# A nanobody against the phage tail assembly chaperone TAC

The surface covered by this nanobody on TAC, a phage tail assembly chaperone from Eubacteriales, consisted mainly of helices, together with a loop at the end of the target chain.

Target sequence: MNKTFQWNGEKFYFSALEAETTRKFIPEATKTAKALEDYEKDVVGVGNLLSADDIIAECKIIDAFLDTILGEGAVEKMFKGYDLGERVAATQKLTHLNNAQVKEYGETASKGLFA

Starting nanobody (VHH, 119 residues): ELQLVESGGGLVQAGGSLTVSCAASGFTFLYAIIGWSRQAPGKERELVAAILLFGGLLYADTVKGRFTISRDNAKNTLYLQMNSLKPEDTAMYYCAKRVTDGNELYVYWGQGTQVTVSG

Structure prediction before any mutation:
């Protein structure tokens, strides 16, 4: 089982089947999704484009998720500026690693996604 | 107001195909953690497929390669394309979303749509 998440040459321990990770991953992803939704609804406004400040704000919302999952200071090592697309891609890669680890162990950890 | 409304269920022969849909409203579909679970009579609900934060896909092993989850963000609609259907796929299919109101984390369920596979 691969327990190493990598981004831009930086390596982080990640184990989807550890209790602490299981307790955090989906709840924190849910909070992150809500925070992005609220920011776009309440600050950006429906139908408006993201400003540079909006890009930075959304990056910071995603960064809080990544630091919670990968450890404090992870984001500082992973990214050199505020690129929202890069954060989205890194989060997708982390999600795929979580799913791959769950699948290698079997179906048990995925049953809680909609329990 | 959050709503999830499933449709497209029905009777289909084994080996056939069917698409079920979930019309959604009340949230930003792009970021949603949303998917499909199913429940056969006398069985526990089980995950079928999900779209995770930013579009990561997850499938139950029992449906992988046969089922495809997708979404249309413009229409706020989640889809499940089911191919090579088997009698054991017979179940009520529920659209489900991870939700928070800031204080609590929970799952919001639709009413379900029945899929029955004969033969």
């Amino acid at each position: 089982m691969n327990k190493t998440f990598q981004w831009n040459g930086e390596k982080f321990y990640f184990s989807a089947l550890e209790a602490e990770t299981t307790r955090k991953f989906i709840p924190e992803a849910t909070k992150t999704a809500k925070a992005l939704e609220d920011y776009e609804k309440d600050v950006v406004g429906v139908g408006n484009l993201l400003s540079a400040d909006d890009i930075i704000a959304e990056c910071k919302i995603i960064d809080a998720f990544l630091d919670t999952i990968l450890g404090e200071g992870a984001v500082e090592k992973m990214f050199k500026g505020y690129d929202l697309g890069e954060r989205v891609a890194a989060t997708q890669k982390l999600t795929h690693l979580n799913n791959a680890q769950v699948k290698e162990y079997g179906e048990t950890a995925s049953k809680g996604l909609f329990a | 107001e959050l709503q999830l409304v499933e449709s497209g269920g029905g009777l289909v022969q084994a080996g056939g195909s069917l698409t079920v849909s979930c019309a959604a409203s009340g949230f930003t579909f792009l970021y949603a953690i949303i998917g499909w679970s199913r429940q056969a009579p006398g069985k526990e609900r089980e995950l079928v497929a999900a779209i995770l934060l930013f579009g990561g896909l997850l499938y139950a092993d029992t449906v992988k390669g046969r089922f495809t989850i997708s979404r249309d963000n413009a229409k706020n609609t989640l889809y499940l394309q089911m191919n090579s259907l088997k009698p054991e796929d017979t179940a009520m299919y529920y659209c489900a979303k991870r939700v928070t109101d800031g204080n609590e984390l929970y799952v919001y369920w639709g009413q379900g749509t029945q899929v029955t596979v004969s033969g």

All structures and outcomes here are computational predictions, untested by experiment. Residues are numbered sequentially along each chain, without an antibody numbering scheme.

At the start, CDR1 lay along the target helix from A29 to E40, CDR2 reached target I62 and the helix from V88 to N99, and CDR3 covered the stretch from I26 to K34. Framework, CDR2 and CDR3 side chains gathered around the target's loop residues L113 and F114. Each variant was made from, and compared with, the best design so far, called the current lead.

## 1. F54Y

The predicted interface after F54Y was far less stable than that of the starting design. Binder F54 had rested against target L36, I62, V88, T91 and Q92, whereas the variant could not be placed reliably. Tyrosine adds only a hydroxyl, which probably suited this largely nonpolar pocket poorly.

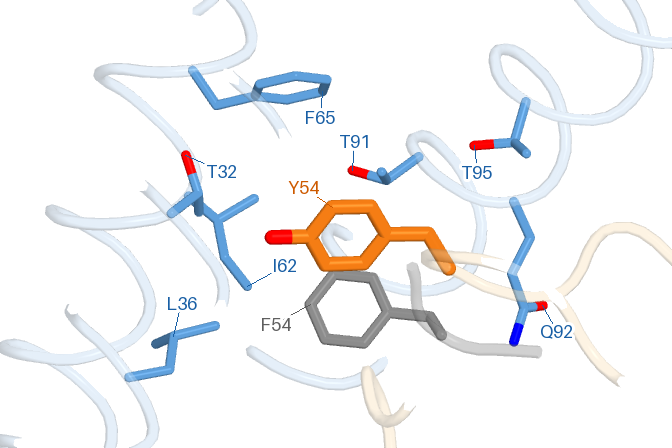
F54Y near target L36, I62, F65, T91 and Q92, with the old side chain gray, the new one orange and target residues blue. Dashes in these pictures mark polar contacts in a single prediction; only those that persist from model to model count as bonds in the text.

## 2. I33T

The I33T mutant looked like a large step backward in the predictions. In CDR1, I33 had contacted target A29 and T30, and with threonine no dependable binding arrangement emerged. A smaller, more polar side chain may have covered that helix face less well.

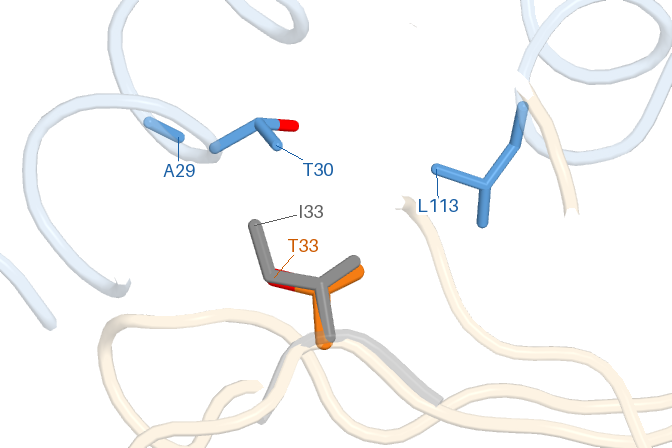
I33T, overlaid on the earlier complex, beside target A29, T30 and L113.

## 3. A96M

Of the current lead and the A96M variant, the better predicted binder was the lead, by far. A96, at the base of CDR3, had touched target F114. The variant found no convincing fit, perhaps because methionine took up room needed by the target's ring.

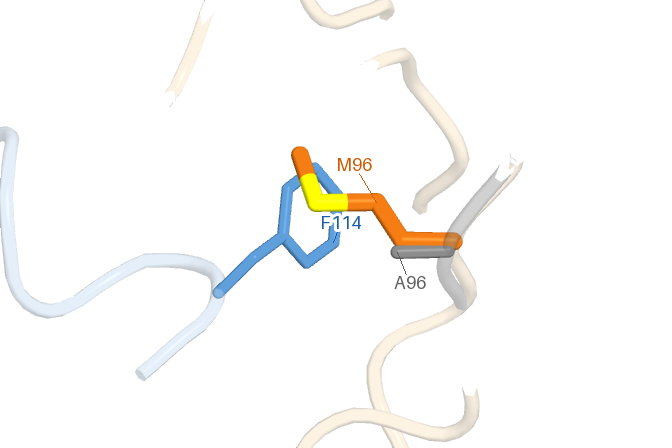
A96M, overlaid on the earlier complex, beside target F114.

## 4. L52Q

With L52Q, the modelled complex seemed far more loosely bound. L52 of CDR2 had spanned target T95 and L113, linking a helix to the terminal loop. Glutamine left the binder's position uncertain, plausibly because an amide is costly to bury without hydrogen-bond partners.

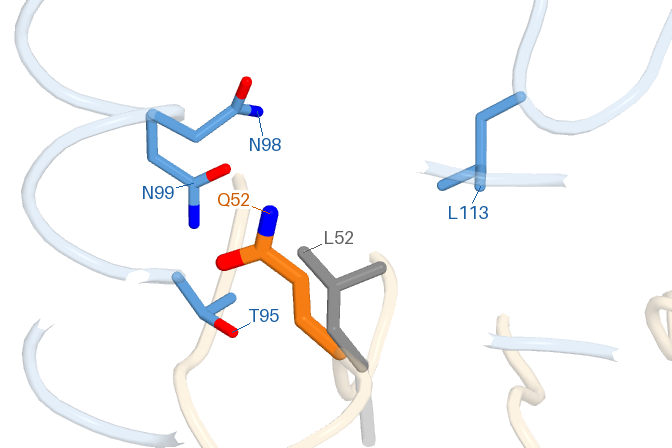
L52Q, overlaid on the earlier complex, among target T95, N98, N99 and L113.

## 5. I34L

In silico, I34L left the expected affinity about the same. Either side chain at this CDR1 position only grazed target F114, which may explain the tolerance. Binder S37 gained a hydrogen bond to the backbone of that residue without evident benefit, and the mutation was not kept.

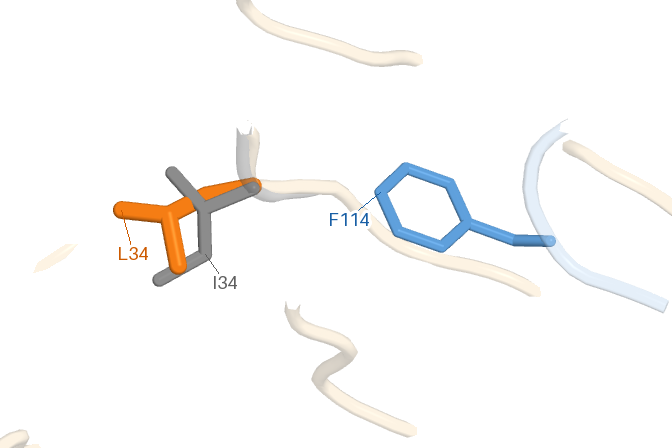
I34L beside target F114.

## 6. F27R

For predicted binding, F27R was inconsequential. F27 of CDR1 had merely brushed target E37, and arginine formed no lasting contact despite that nearby negative charge. Binder L58 lost its contact with target N99 at no apparent cost. The starting design remained the current lead.

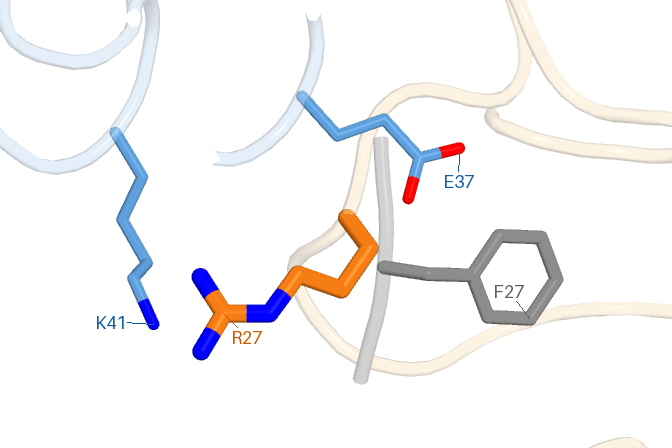
F27R near target E37 and K41.

## 7. Y31L

The computed interface after Y31L was much less stable. Y31 of CDR1 had lain against target A33, L36, E37 and E40 and hydrogen-bonded to E40. The variant had no well-defined placement, suggesting that the broad ring, its hydroxyl or both mattered.

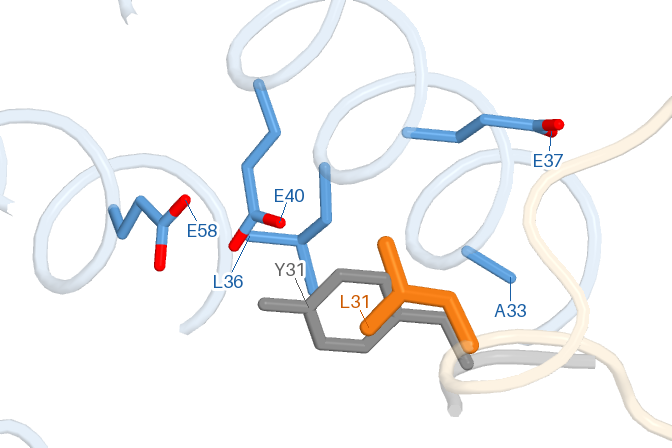
Y31L, overlaid on the earlier complex, among target A33, L36, E37, E40 and E58.

## 8. L30R

The L30R mutant looked like a large improvement in predicted binding. Leucine at this CDR1 position had made no persistent contact, but arginine formed a salt bridge with target E40, and binder T28 gained a hydrogen bond to target E37. Pairing a positive charge with this acidic patch probably steadied the loop. The variant became the current lead.

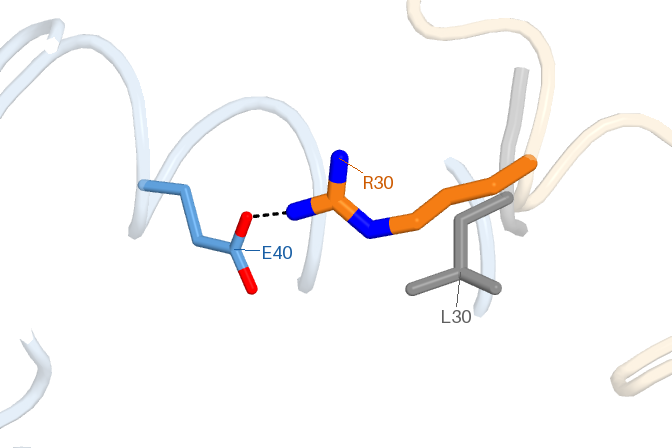
L30R beside target E40.

## 9. F54D+V99T

Between F54D+V99T and the current lead, the predictions strongly preferred the lead. Binder F54 had occupied the pocket around target I62 and V88, while V99 of CDR3 had scarcely reached target T30. The variant could not be positioned with confidence. A carboxylate in a nonpolar pocket is the likelier cause, although the mutations were not separated.

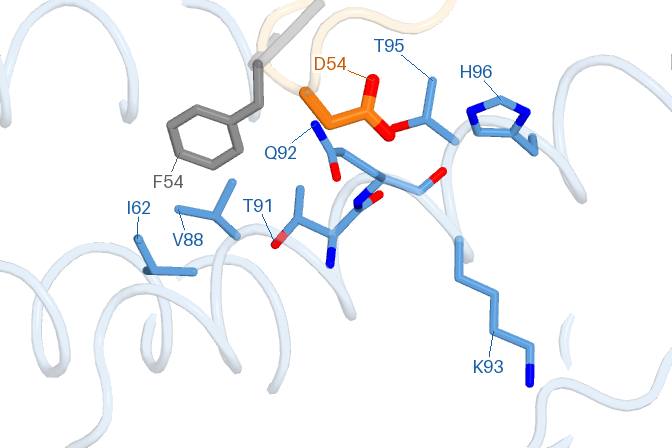
F54D, overlaid on the earlier complex, among target I62, V88, T91 and Q92.

## 10. T28H

With T28H, the predicted complex seemed much more loosely bound. T28 of CDR1 had held target E37 through close contact and through backbone and side-chain hydrogen bonds. Histidine kept no regular contact, and binder I33 parted from target T30. The ring was probably unable to reproduce threonine's short-range geometry.

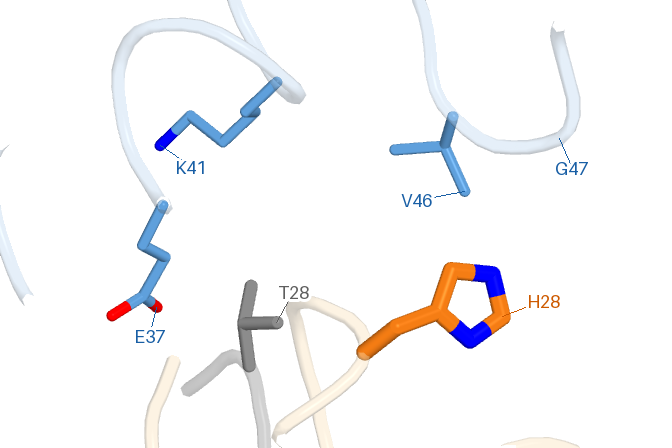
T28H near target E37, K41, V46 and G47.

## 11. A96Y

In silico, A96Y sharply lowered the expected affinity. Where alanine had sat against target F114, tyrosine hydrogen-bonded to its backbone. Other contacts appeared, including a salt bridge from binder K97 to target E37, but binder T28 lost its hydrogen bonds to E37 and binder Y31 left target A33. Together with A96M, this suggests that bulk here disturbs how the whole nanobody sits.

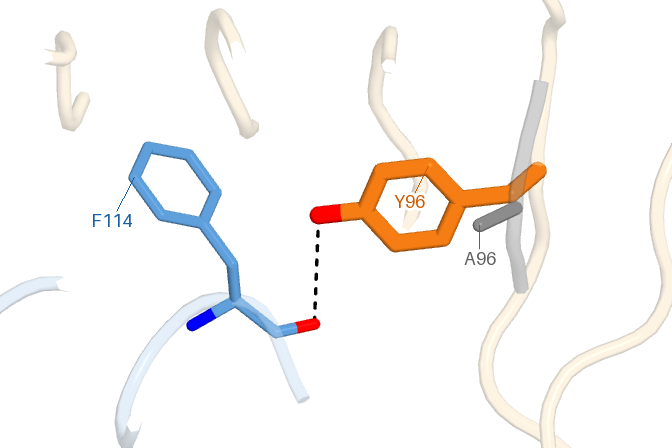
A96Y beside target F114.

## 12. L53F+V107D

For predicted binding, L53F+V107D was very harmful. In CDR2, F53 kept leucine's contacts with target A29, T32 and A33 and added F65 and T91, while D107 of CDR3 still touched target F114. However, binder T28 and Y31 lost their hydrogen bonds to target E37 and E40, respectively, although Y31 gained one to target E58. Either the larger ring or a charge beside the target's phenylalanine could have been responsible.

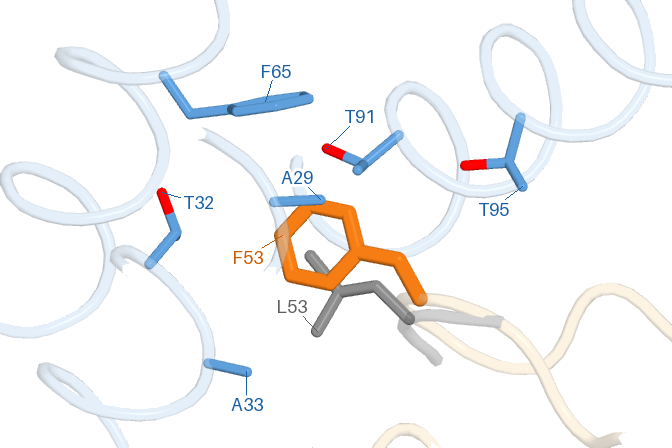
L53F among target A29, T32, A33, F65, T91 and T95.

## 13. L53Y

The modelled interface after L53Y was far less stable. Binder L53 had fitted against target A29, T32 and A33, and tyrosine gave no trustworthy complex. The space beside these small residues may not accommodate a long, rigid side chain with a polar tip.

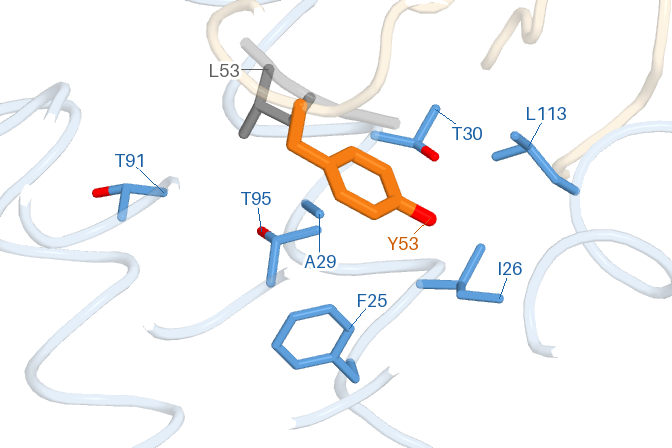
L53Y near target F25, I26, A29, T30, T91, T95 and L113.

## 14. T28I

The T28I mutant looked like a major step backward in the calculations. Isoleucine preserved the backbone hydrogen bond and contact with target E37 and also reached K41, but lacked threonine's side-chain hydrogen bond. Binder I33 and R98 no longer nestled against target T30. Since both side chains are beta-branched, the missing hydroxyl or the added bulk probably explains the loss.

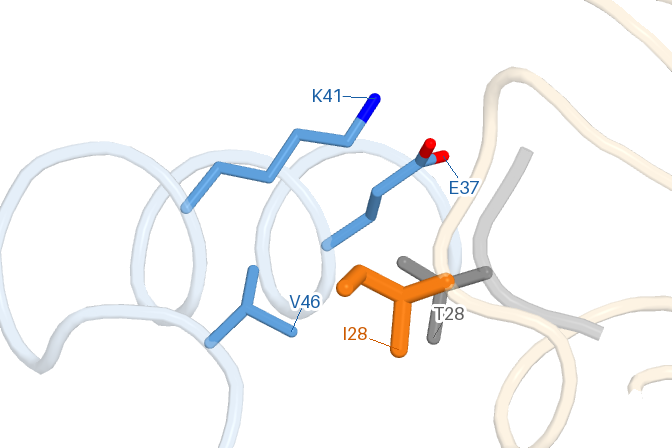
T28I near target E37, K41 and V46.

## 15. F54M+V99T

Of F54M+V99T and the current lead, the better predicted binder was the variant. Binder M54 retained contact with target I62, V88 and T91 and the backbone hydrogen bond to Q92, though it no longer reached L36. Binder T99 only skimmed target T30 and K34.

CDR1 also shifted: F27 settled against target E37, and T28 exchanged its earlier hydrogen bonds for one to the backbone of E37. Flexible, nonpolar methionine may have suited the pocket, but neither mutation was tested alone. Both joined L30R in the current lead.

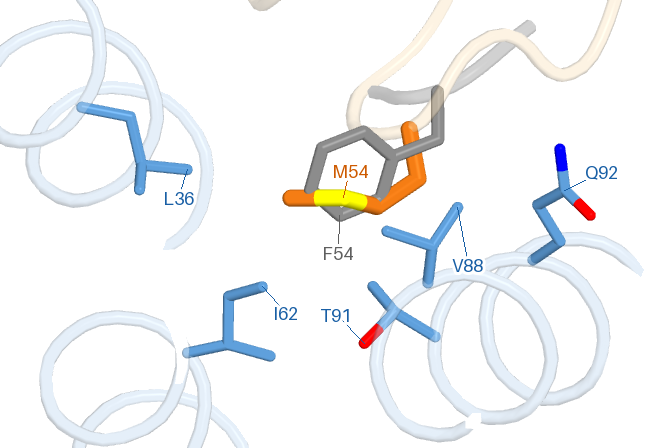
F54M among target L36, I62, V88, T91 and Q92.

## 16. G26E+M54N

With G26E+M54N, the computed complex seemed far more loosely bound. G26 of CDR1 had made only glancing contact with target K41, while binder M54 had sat among target I62, V88 and T91. No reliable arrangement remained. A penalty for polar asparagine would agree with the tyrosine and aspartate variants at this position, though replacing glycine might also have strained CDR1.

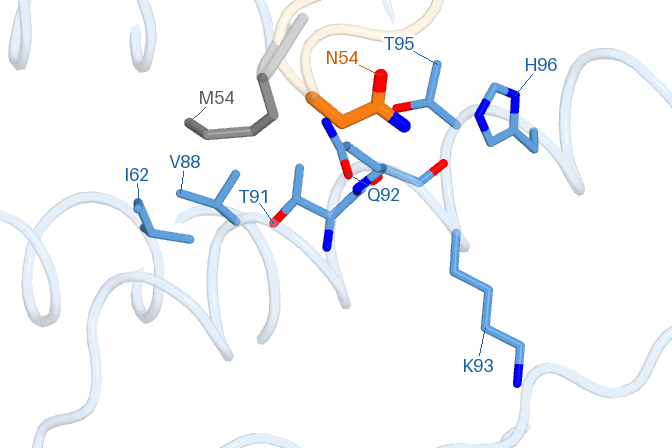
M54N, overlaid on the earlier complex, among target I62, V88, T91 and Q92.

## 17. L52R

In silico, L52R greatly reduced the expected affinity. Binder L52 had contacted target T95 and L113, and with arginine the nanobody had no clear seat on the target. As with glutamine, a longer, polar side chain seemed ill matched to this site.

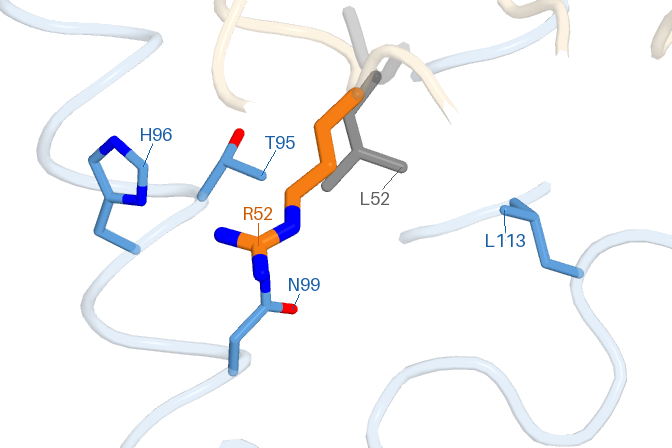
L52R, overlaid on the earlier complex, among target T95, H96, N99 and L113.

## 18. G56V

For predicted binding, G56V was beneficial. Glycine at this CDR2 position had made no sustained contact, whereas valine lay against target Q92, T95 and H96, and binder M54 gained packing against Q92. A compact side chain apparently filled unused space along the helix. The mutation was carried into the current lead.

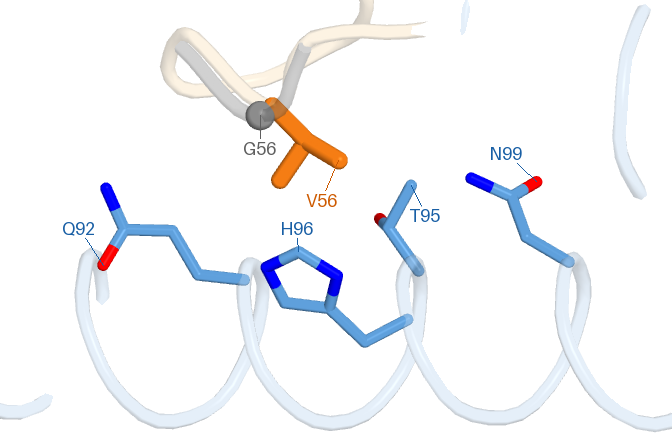
G56V beside target Q92, T95, H96 and N99.

## 19. L53F+V56L

The predicted interface after L53F+V56L was much less stable. In the current lead, binder L53 already reached target F65 and T91 as well as A29, T32 and A33, so phenylalanine added no partners. Binder L56 kept target T95 and H96 but lost Q92. These modest changes do not explain so large a drop; crowding by either mutation is possible.

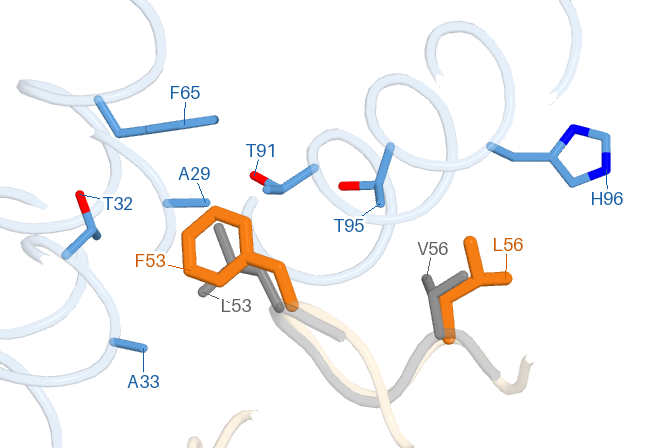
L53F+V56L among target A29, T32, A33, F65, T91, T95 and H96.

## The resulting design

The best design overall carried L30R+F54M+G56V+V99T. It was predicted to bind far better than the start, with a confidently modelled interface.

Final sequence: ELQLVESGGGLVQAGGSLTVSCAASGFTFRYAIIGWSRQAPGKERELVAAILLMGVLLYADTVKGRFTISRDNAKNTLYLQMNSLKPEDTAMYYCAKRTTDGNELYVYWGQGTQVTVSG

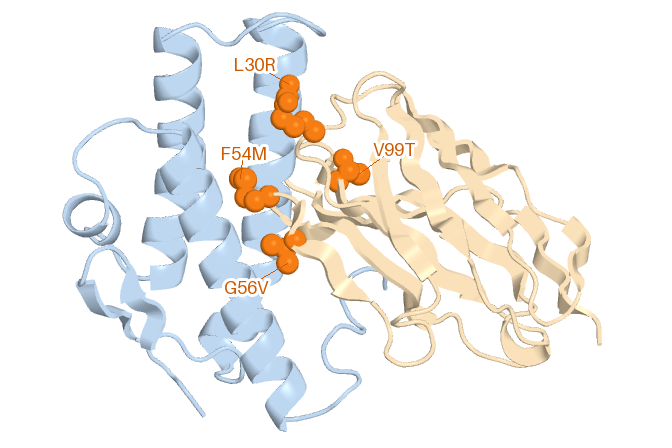
The whole final complex, with the target pale blue, the binder pale orange and side chains that differ from the start as orange spheres.

## What TAC wants from a binder

At the target's acidic patch, the predictions favor polar partners in CDR1: a small hydrogen-bonding threonine at binder position 28 for target E37, arginine at 30 for target E40, and tyrosine at 31, which finally lay on target L36 and hydrogen-bonded to E58. Placement of the charge mattered, since arginine at binder position 27 brought nothing.

Against the neighbouring helical surface, they favor nonpolar side chains of fitting size: isoleucine at binder position 33, leucine at 52 and 53, methionine or phenylalanine at 54, and valine at 56. Methionine was preferred in company with threonine at 99, whose own contribution is unknown. Around target F114, they favor a small alanine at binder position 96, within the hydrophobic lining formed by binder L47, A50, V107 and W109.

The predictions argue against polar or charged replacements at binder positions 33, 52 and 54, aromatic rings at 53, leucine at 31, and larger side chains at 28 or 96. Glutamate at 26, leucine at 56 and aspartate at 107 remain suspect, but each appeared only alongside another mutation that could account for the loss.